# Reading the interface of a minibinder for a Thermoplasma protein

The target is an isochorismatase-like domain-containing protein from Thermoplasma: MDKKVATDKRSALLVIDVQKAWDDPGLGHRNNPNAEYRTADLIREFRDHGLKIIHVRHFSYDERSPFRPGMQSFEFKDQALPAEGEIVITKRVNSAFIGTDLDVILRRLDLRRIFVVGLTTDHCVSTTVRMAGNMGFEAYLVEDACATFDRSDPWGRVIPAETVHLVNIASIDGEFGKVIRSSDISYE

The starting design is a 67-residue minibinder: MDIIEFVKSIIENSEDLPDEFQTFKENSKELYELLKKEKEGKATDVEKFAIKVLIEQVFRYIELEFN

The two are predicted to dock like this:
């Protein structure tokens, strides 16, 4: 018997860095090609049930970064456009908690069950979920709504994106939060 | 009131806040420095964007924590 993870009024969807920058061809091969569609489905479900959605976007000062503001690549992807009244947080490092008001927002709104989606599984998603767990939030990584890219190790060996993804979700599950799929969420 | 002087006042009035407010203190100081840079005409377009972000974050933090 599989148990679903219920949402409630203390639940939030945290959408990490679903920005056009990730379509840059220089980033290499990606896993989970439908992650943005899963994210859009989750956003629709949370909206339909009056649940909180927090959008996080990454901002870089680096002139060479596709996350530099003022570029089209900085903008949210269509699948994750914030609606009126939904919170937008802009971060400058991997953790959505560092240098932002995310912790205050979550505490002040009594949001304790945090469903995390977005890009990349191993960087901003991983860092944010690990930190959320350490801070005492009930964090869920929704793995089919996350994606990453091929990574090179320091000696030039290419690690496929799916391997990077699997290692990171295995490392997170049961330690910092729980890894689930979007179909595991039940709505009230 | 001048926005630069207002942010300077925020910094001064937050000096005694506990370490859990470190993010707020750091963001307020960064905002102050960027506002001065913009007034001198030295802020890049990226830095002007950062000013908008930091204004929103600092003032939302005030609203949520202190109001």
């Amino acid at each position: 018997m599989d148990k679903k993870v219920a949402t409630d009024k203390r639940s939030a969807l945290l959408v990490i860095d679903v920005q056009k920058a990730w379509d840059d061809p220089g980033l290499g091969h990606r896993n989970n090609p439908n992650a943005e569609y899963r994210t859009a489905d989750l956003i629709r479900e949370f909206r339909d049930h009056g649940l909180k959605i927090i959008h996080v976007r990454h901002f870089s000062y680096d002139e060479r970064s596709p996350f530099r503001p003022g570029m089209q690549s900085f903008e949210f992807k269509d699948q994750a456009l914030p609606a009126e009244g939904e919170i937008v947080i802009t971060k400058r490092v991997n953790s959505a908690f560092i240098g932002t008001d995310l912790d205050v927002i979550l505490r002040r709104l009594d949001l304790r069950r945090i469903f995390v989606v977005g890009l990349t599984t191993d960087h901003c998603v991983s860092t944010t979920v690990r930190m959320a767990g350490n801070m005492g939030f009930e964090a869920y990584l929704v793995e089919d709504a996350c994606a990453t890219f091929d990574r090179s190790d320091p000696w030039g060996r290419v690690i496929p994106a799916e391997t990077v993804h699997l290692v990171n979700i295995a490392s997170i599950d049961g330690e910092f939060g729980k890894v689930i799929r979007s179909s595991d969420i039940s709505y009230e | 009131m001048d926005i630069i002087e207002f942010v300077k006042s925020i910094i001064e009035n937050s000096e005694d806040l506990p370490d859990e407010f470190q993010t707020f203190k750091e963001n307020s100081k960064e905002l102050y420095e960027l506002l001065k840079k913009e007034k001198e005409g030295k802020a890049t377009d990226v830095e002007k964007f950062a000013i908008k972000v930091l204004i929103e974050q600092v003032f939302r933090y005030i609203e949520l924590e202190f109001n």

The binder's third helix lies across a site running from target F59 and Y61, past the strand carrying target V88 and T90, to a helix bearing target D101, V104, I105 and R108. Its second helix reaches target loop residues R92 and G99.

Every structure and every effect on binding described here is predicted by computation, not measured. Each variant is built on and compared with the template, the best design so far. Target residues are always marked as such; all other residues, and all mutations, belong to the binder.

## 1. Q57E/R60M/L64P

In helix 3, Q57 hydrogen-bonds to the backbone of target G99. R60 bonds to the backbone of target V88, forms a salt bridge with target D101 and touches target I105. L64 rests against target V104, I105 and R108. What does Q57E/R60M/L64P do?

Predicted affinity decreases sharply, and the binder has no reliable placement. Each mutation could contribute: methionine cannot make arginine's polar bonds, glutamate brings negative charge near target D101, and proline disrupts helices.

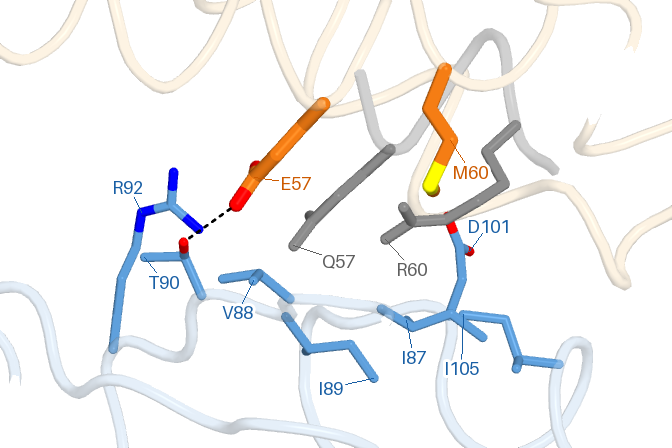
Q57E and R60M near target V88, T90, D101 and I105, with old side chains gray, new ones orange and target residues blue. Only one of the repeated predictions is pictured each time, with dashes for its possible hydrogen bonds; the text follows the consensus of the predictions, so the two can differ.

## 2. E47L/Q57M/L64P

E47, also in helix 3, grazes target Y61, while Q57 bonds to target G99 and L64 meets the target helix. With R60 intact, how does E47L/Q57M/L64P fare?

It ranks far worse, with no dependable binding mode. Keeping R60 is therefore insufficient. Proline may distort the end of helix 3, and methionine cannot replace the amide of Q57.

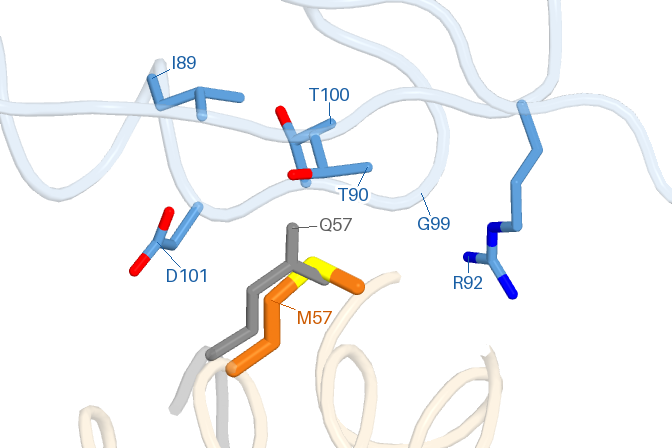
Q57M beside target T90, G99, T100 and D101.

## 3. N27Q/R60Y

N27, in helix 2, hydrogen-bonds to the backbone of target G99, and R60 links target V88 and D101. What follows from N27Q/R60Y?

Computed binding goes down steeply, leaving the complex uncertain. Tyrosine cannot form the salt bridge, a plausible cause, though the longer amide at 27 may also fit poorly.

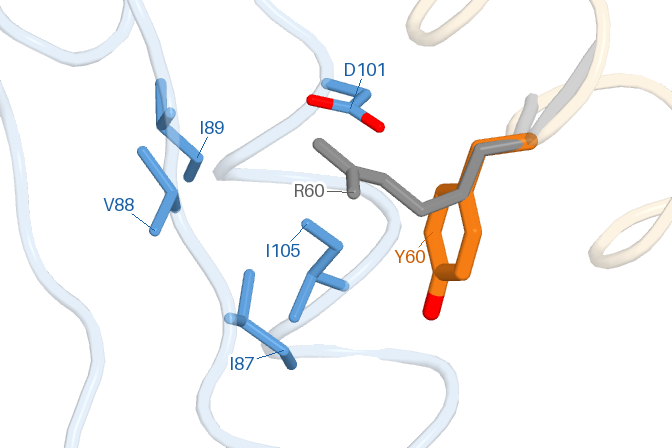
R60Y, overlaid on the template's pose, near target V88, D101 and I105.

## 4. A50W/E63D/E65Y

Along helix 3, A50 touches target F59 and Y61, E63 has no lasting partner, and E65 contacts target V104 and pairs with target R107. How does A50W/E63D/E65Y compare?

Predicted affinity increases, and this variant becomes the template. W50 keeps alanine's neighbors and also reaches target T90 and R92. Y65 gives up the salt bridge and lies against target V104 and R108, while D63 stays out of contact. The aromatic rings probably cover more target surface, although their contributions cannot be separated.

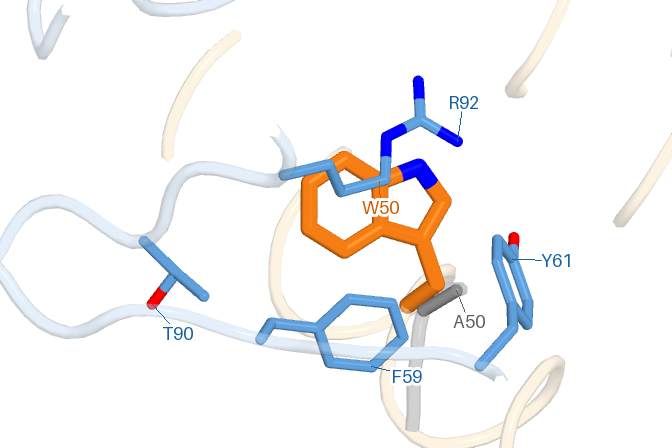
A50W among target F59, Y61, T90 and R92.

## 5. V46H/R60K

V46, early in helix 3, sits against target F59, Y61 and R68, and R60 pairs with target D101. What is the effect of V46H/R60K, which keeps the positive charge at 60?

The pair is predicted to impair binding severely, and no convincing complex emerges. Lysine may be unable to reach target V88 and D101 together as arginine's branched tip does. Alternatively, histidine may crowd the space around 46.

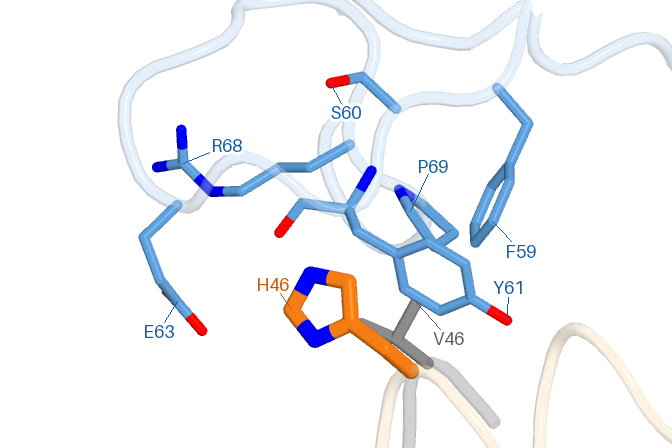
V46H near target F59, Y61, R68 and P69.

## 6. T23L/E30S

On helix 2, T23 touches target G99 and E30 forms a salt bridge with target R92. Where does T23L/E30S rank?

It ranks far worse. L23 touches target T100 instead, and S30 finds no steady partner. Although F49 gains contact with target R57, N27 loses its hydrogen bond and W50 parts from target Y61 and T90. These wider changes suggest that helix 2 helps to seat helix 3.

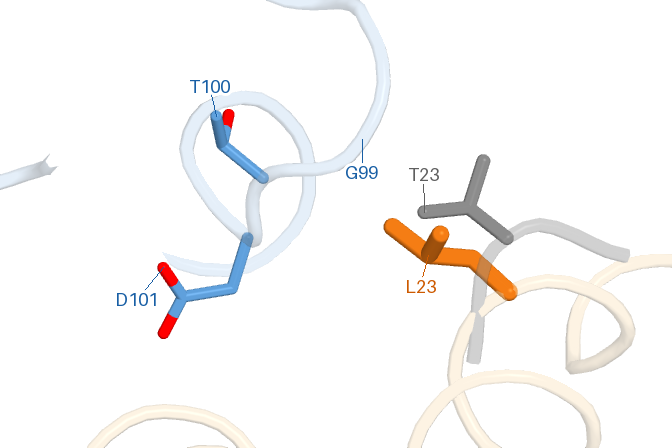
T23L beside target G99, T100 and D101.

## 7. N27Q/V53M/R60I

N27 bonds to target G99, V53 in the middle of helix 3 rests on target T90, and R60 engages target V88, D101 and I105. What happens with N27Q/V53M/R60I?

There is a large decrease in predicted affinity, and the binder's position becomes unclear. Isoleucine offers none of arginine's polar bonds, which may be explanation enough, but the longer side chains at 27 and 53 could also interfere.

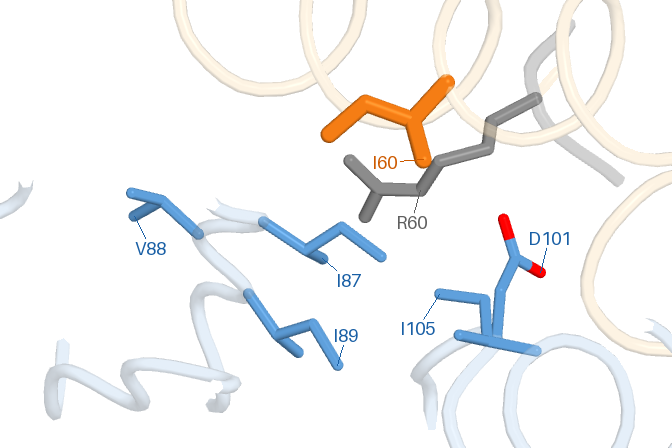
R60I near target V88, D101 and I105.

## 8. E30I/F49L/L64E

E30 pairs with target R92. F49, in helix 3, nestles among target F59, P69 and F74, and L64 covers target V104, I105, R108 and L109. How does E30I/F49L/L64E affect the prediction?

Computed binding drops greatly, with no trustworthy arrangement to inspect. The chemistry seems mismatched throughout: a salt-bridge partner disappears, a ring leaves an aromatic patch, and a charge enters a largely nonpolar one.

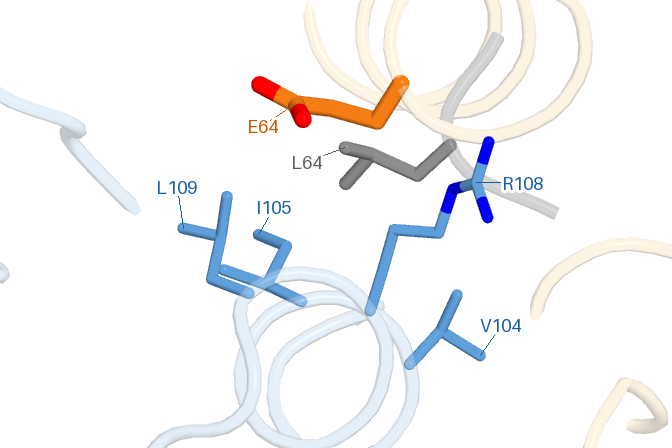
L64E facing target V104, I105, R108 and L109.

## 9. Q57L/R60D

In the current template, Q57 hydrogen-bonds to the backbone of target T90 and touches target D101, the salt-bridge partner of R60. What should be expected of Q57L/R60D?

This variant ranks far worse and cannot be placed with confidence. Aspartate probably turns attraction to target D101 into repulsion, while leucine's side chain cannot bond to the target backbone.

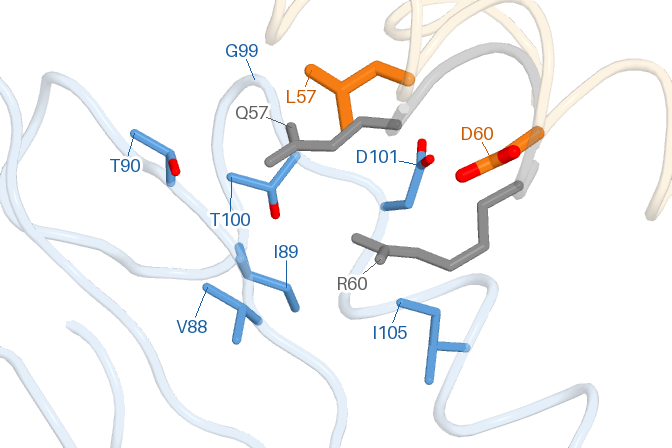
Q57L and R60D near target V88, T90, D101 and I105.

## 10. I3L/W50A/Y65E

I3, in helix 1, has no steady contact with the target. W50 spans target F59, Y61, T90 and R92, and Y65 meets target V104 and R108. What comes of I3L/W50A/Y65E?

Predicted affinity decreases. L3 remains uninvolved, and A50 reaches only target F59 and Y61. E65 still touches target V104 and forms salt bridges with target R107 and R108, which apparently do not compensate. Since D63 is still present, the result supports attributing the gain in variant 4 to one or both aromatic residues.

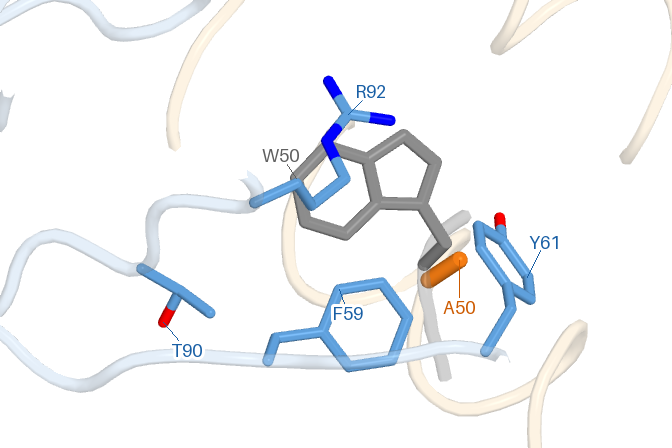
W50A among target F59, Y61, T90 and R92.

## 11. W50E/Y61F

The neighbors of W50 include the positively charged target R92, while the binder's own Y61, in helix 3, touches target V104. Which way does W50E/Y61F move computed binding?

It goes down. E50 keeps contact with target F59 and forms a salt bridge with target R92, but E30 loses its own bridge to that arginine. F61 still touches target V104. The variant seems merely to exchange one ion pair for another while giving up tryptophan's broad surface.

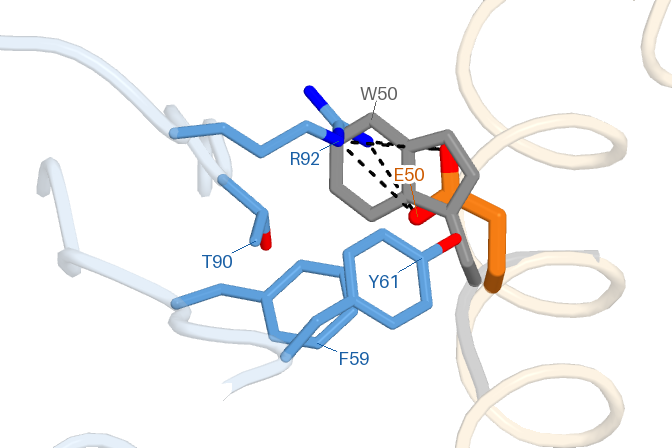
W50E beside target F59, Y61, T90 and R92.

## 12. E47Q/R60A

E47 only brushes target Y61, whereas R60 contacts target V88, D101 and I105. What does E47Q/R60A bring?

It is predicted to impair binding greatly, and no well-defined placement remains. Because E47 is peripheral and its mutation mild, this is the clearest evidence that R60 anchors the interface, though it still does not isolate the arginine.

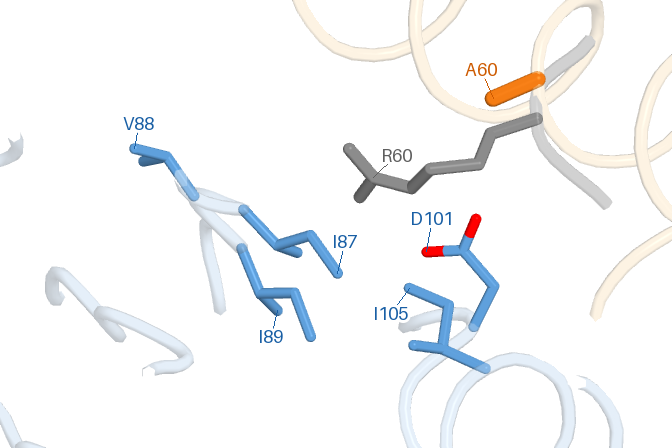
R60A near target V88, D101 and I105.

## 13. E30T/Q57N/Y65F

E30 pairs with target R92, Q57 bonds to target T90, and Y65 lies against target V104 and R108. How does E30T/Q57N/Y65F, which trims each side chain, turn out?

Predicted affinity decreases by a wide margin. T30 loses the salt bridge, and N57 loses the hydrogen bond and only skims target D101. F65 keeps tyrosine's neighbors, and T23 gains contact with target T100. The lost polar bonds at 30 and 57 are the likelier causes.

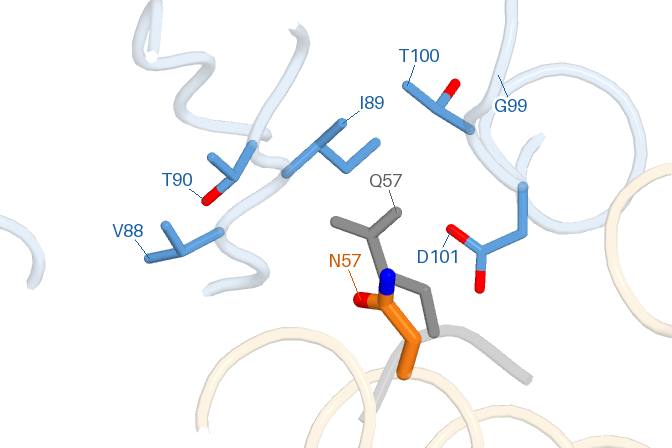
Q57N beside target T90, G99, T100 and D101.

## 14. E20K/V46A

E20 sits in a loop without a steady target partner, and V46 touches target F59, Y61 and R68. What is the result of E20K/V46A?

Computed binding goes up, and both mutations pass into the template. K20 remains out of contact. A46 keeps target Y61 and R68 but releases target F59, while E47 settles against target Y61 and F49 reaches target R57. A smaller residue at 46 may let this end of the helix sit closer, although an indirect effect of the charge reversal at 20 is possible.

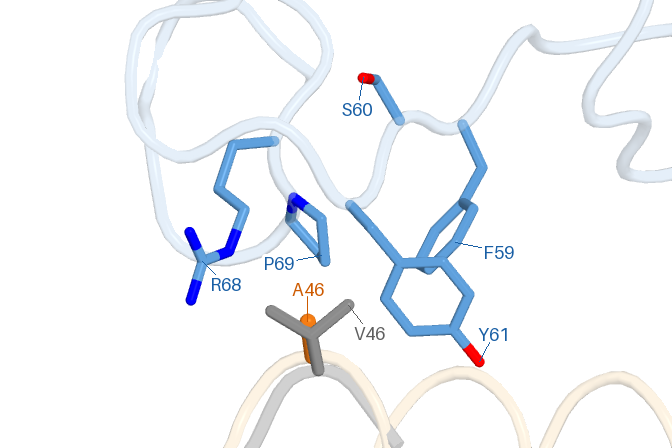
V46A near target F59, Y61, R68 and P69.

## 15. E38K/Q57H

E38, in helix 2, makes no lasting target contact, while Q57 bonds to the backbone of target T90 and touches target D101. Does E38K/Q57H change the ranking?

Yes, the variant ranks worse. H57 preserves the hydrogen bond and lies against target T90, T100 and D101, and K38 stays clear of the target. The contacts do not explain the decline.

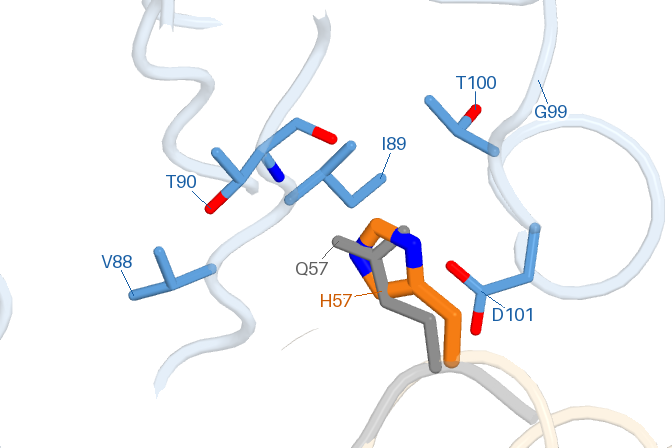
Q57H among target T90, T100 and D101.

## 16. E30D/V53L/R60N

E30 pairs with target R92, V53 touches target T90, and R60 links target V88 and D101. What is predicted for E30D/V53L/R60N?

Computed binding falls heavily, and the model yields no credible pose. Asparagine lacks arginine's charge and reach, which fits the other results at 60. The shorter acid at 30 and the bulkier residue at 53 may add to the loss.

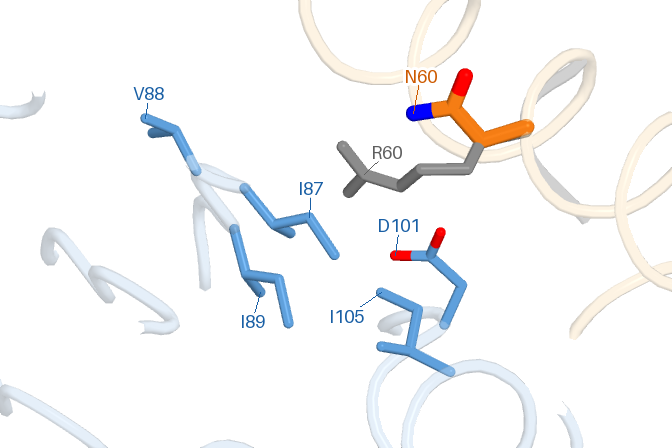
R60N, overlaid on the template's pose, near target V88, D101 and I105.

## 17. W50A/Y61V/Y65D

W50 covers target F59, Y61, T90 and R92. Binder Y61 meets target D101 and V104, and binder Y65 meets target V104 and R108. How does W50A/Y61V/Y65D compare with the template?

It ranks far worse. A50 no longer reaches target T90 or R92, V61 keeps only target V104, and D65 leaves that valine while forming a salt bridge with target R108. A46 gains target F59, but F49 loses target R57. Once more, a new ion pair appears unable to replace aromatic packing.

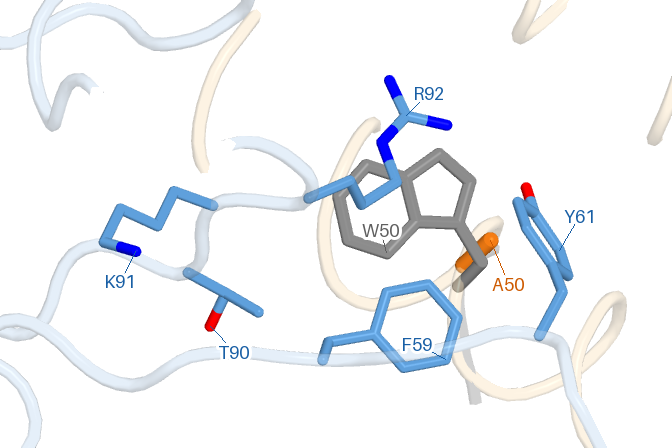
W50A beside target F59, Y61, T90, K91 and R92.

## The resulting design and what the target favors

The best design overall is variant 14, which carries E20K/V46A/A50W/E63D/E65Y: MDIIEFVKSIIENSEDLPDKFQTFKENSKELYELLKKEKEGKATDAEKFWIKVLIEQVFRYIDLYFN

It ranks far better than the starting design, and its interface is predicted with confidence.

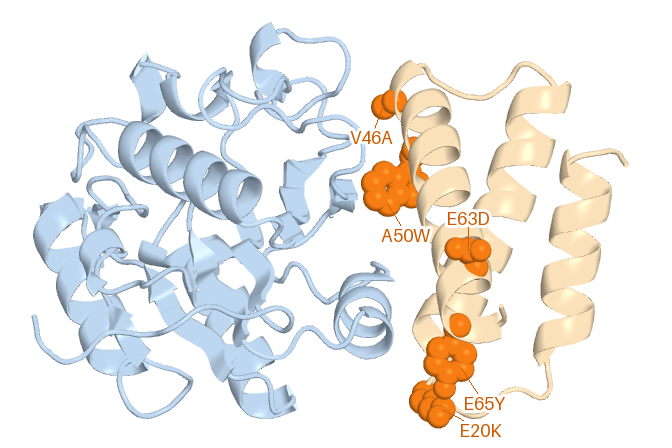
The final complex, with the target pale blue, the binder pale orange and side chains that differ from the start as orange spheres.

The predictions favor a helix with precise polar bonds in the middle of the site and aromatic packing on both sides. At the center, they call for arginine at 60, joining the backbone of target V88 to target D101. Every variant lacking it, even with lysine, loses a reliable pose, although none changes it alone. Glutamine is favored at 57, where it reaches the backbone of target T90, and V53 is best left against that same threonine.

Around target F59 and Y61, the favored combination is a small residue at 46, phenylalanine at 49 and tryptophan at 50. Against the target helix, it is leucine at 64 with tyrosines at 61 and 65. From helix 2, T23 and N27 meet target G99, and E30 supplies a long acidic side chain for target R92. Since mutations always come in groups, these individual roles are inferences, and K20 and D63 may simply be passengers.

The predictions argue against placing proline in the contact helix, shortening the polar side chains at 30, 57 and 60, or trading aromatic surface at 50 and 65 for acids, even where a target arginine offers a salt bridge.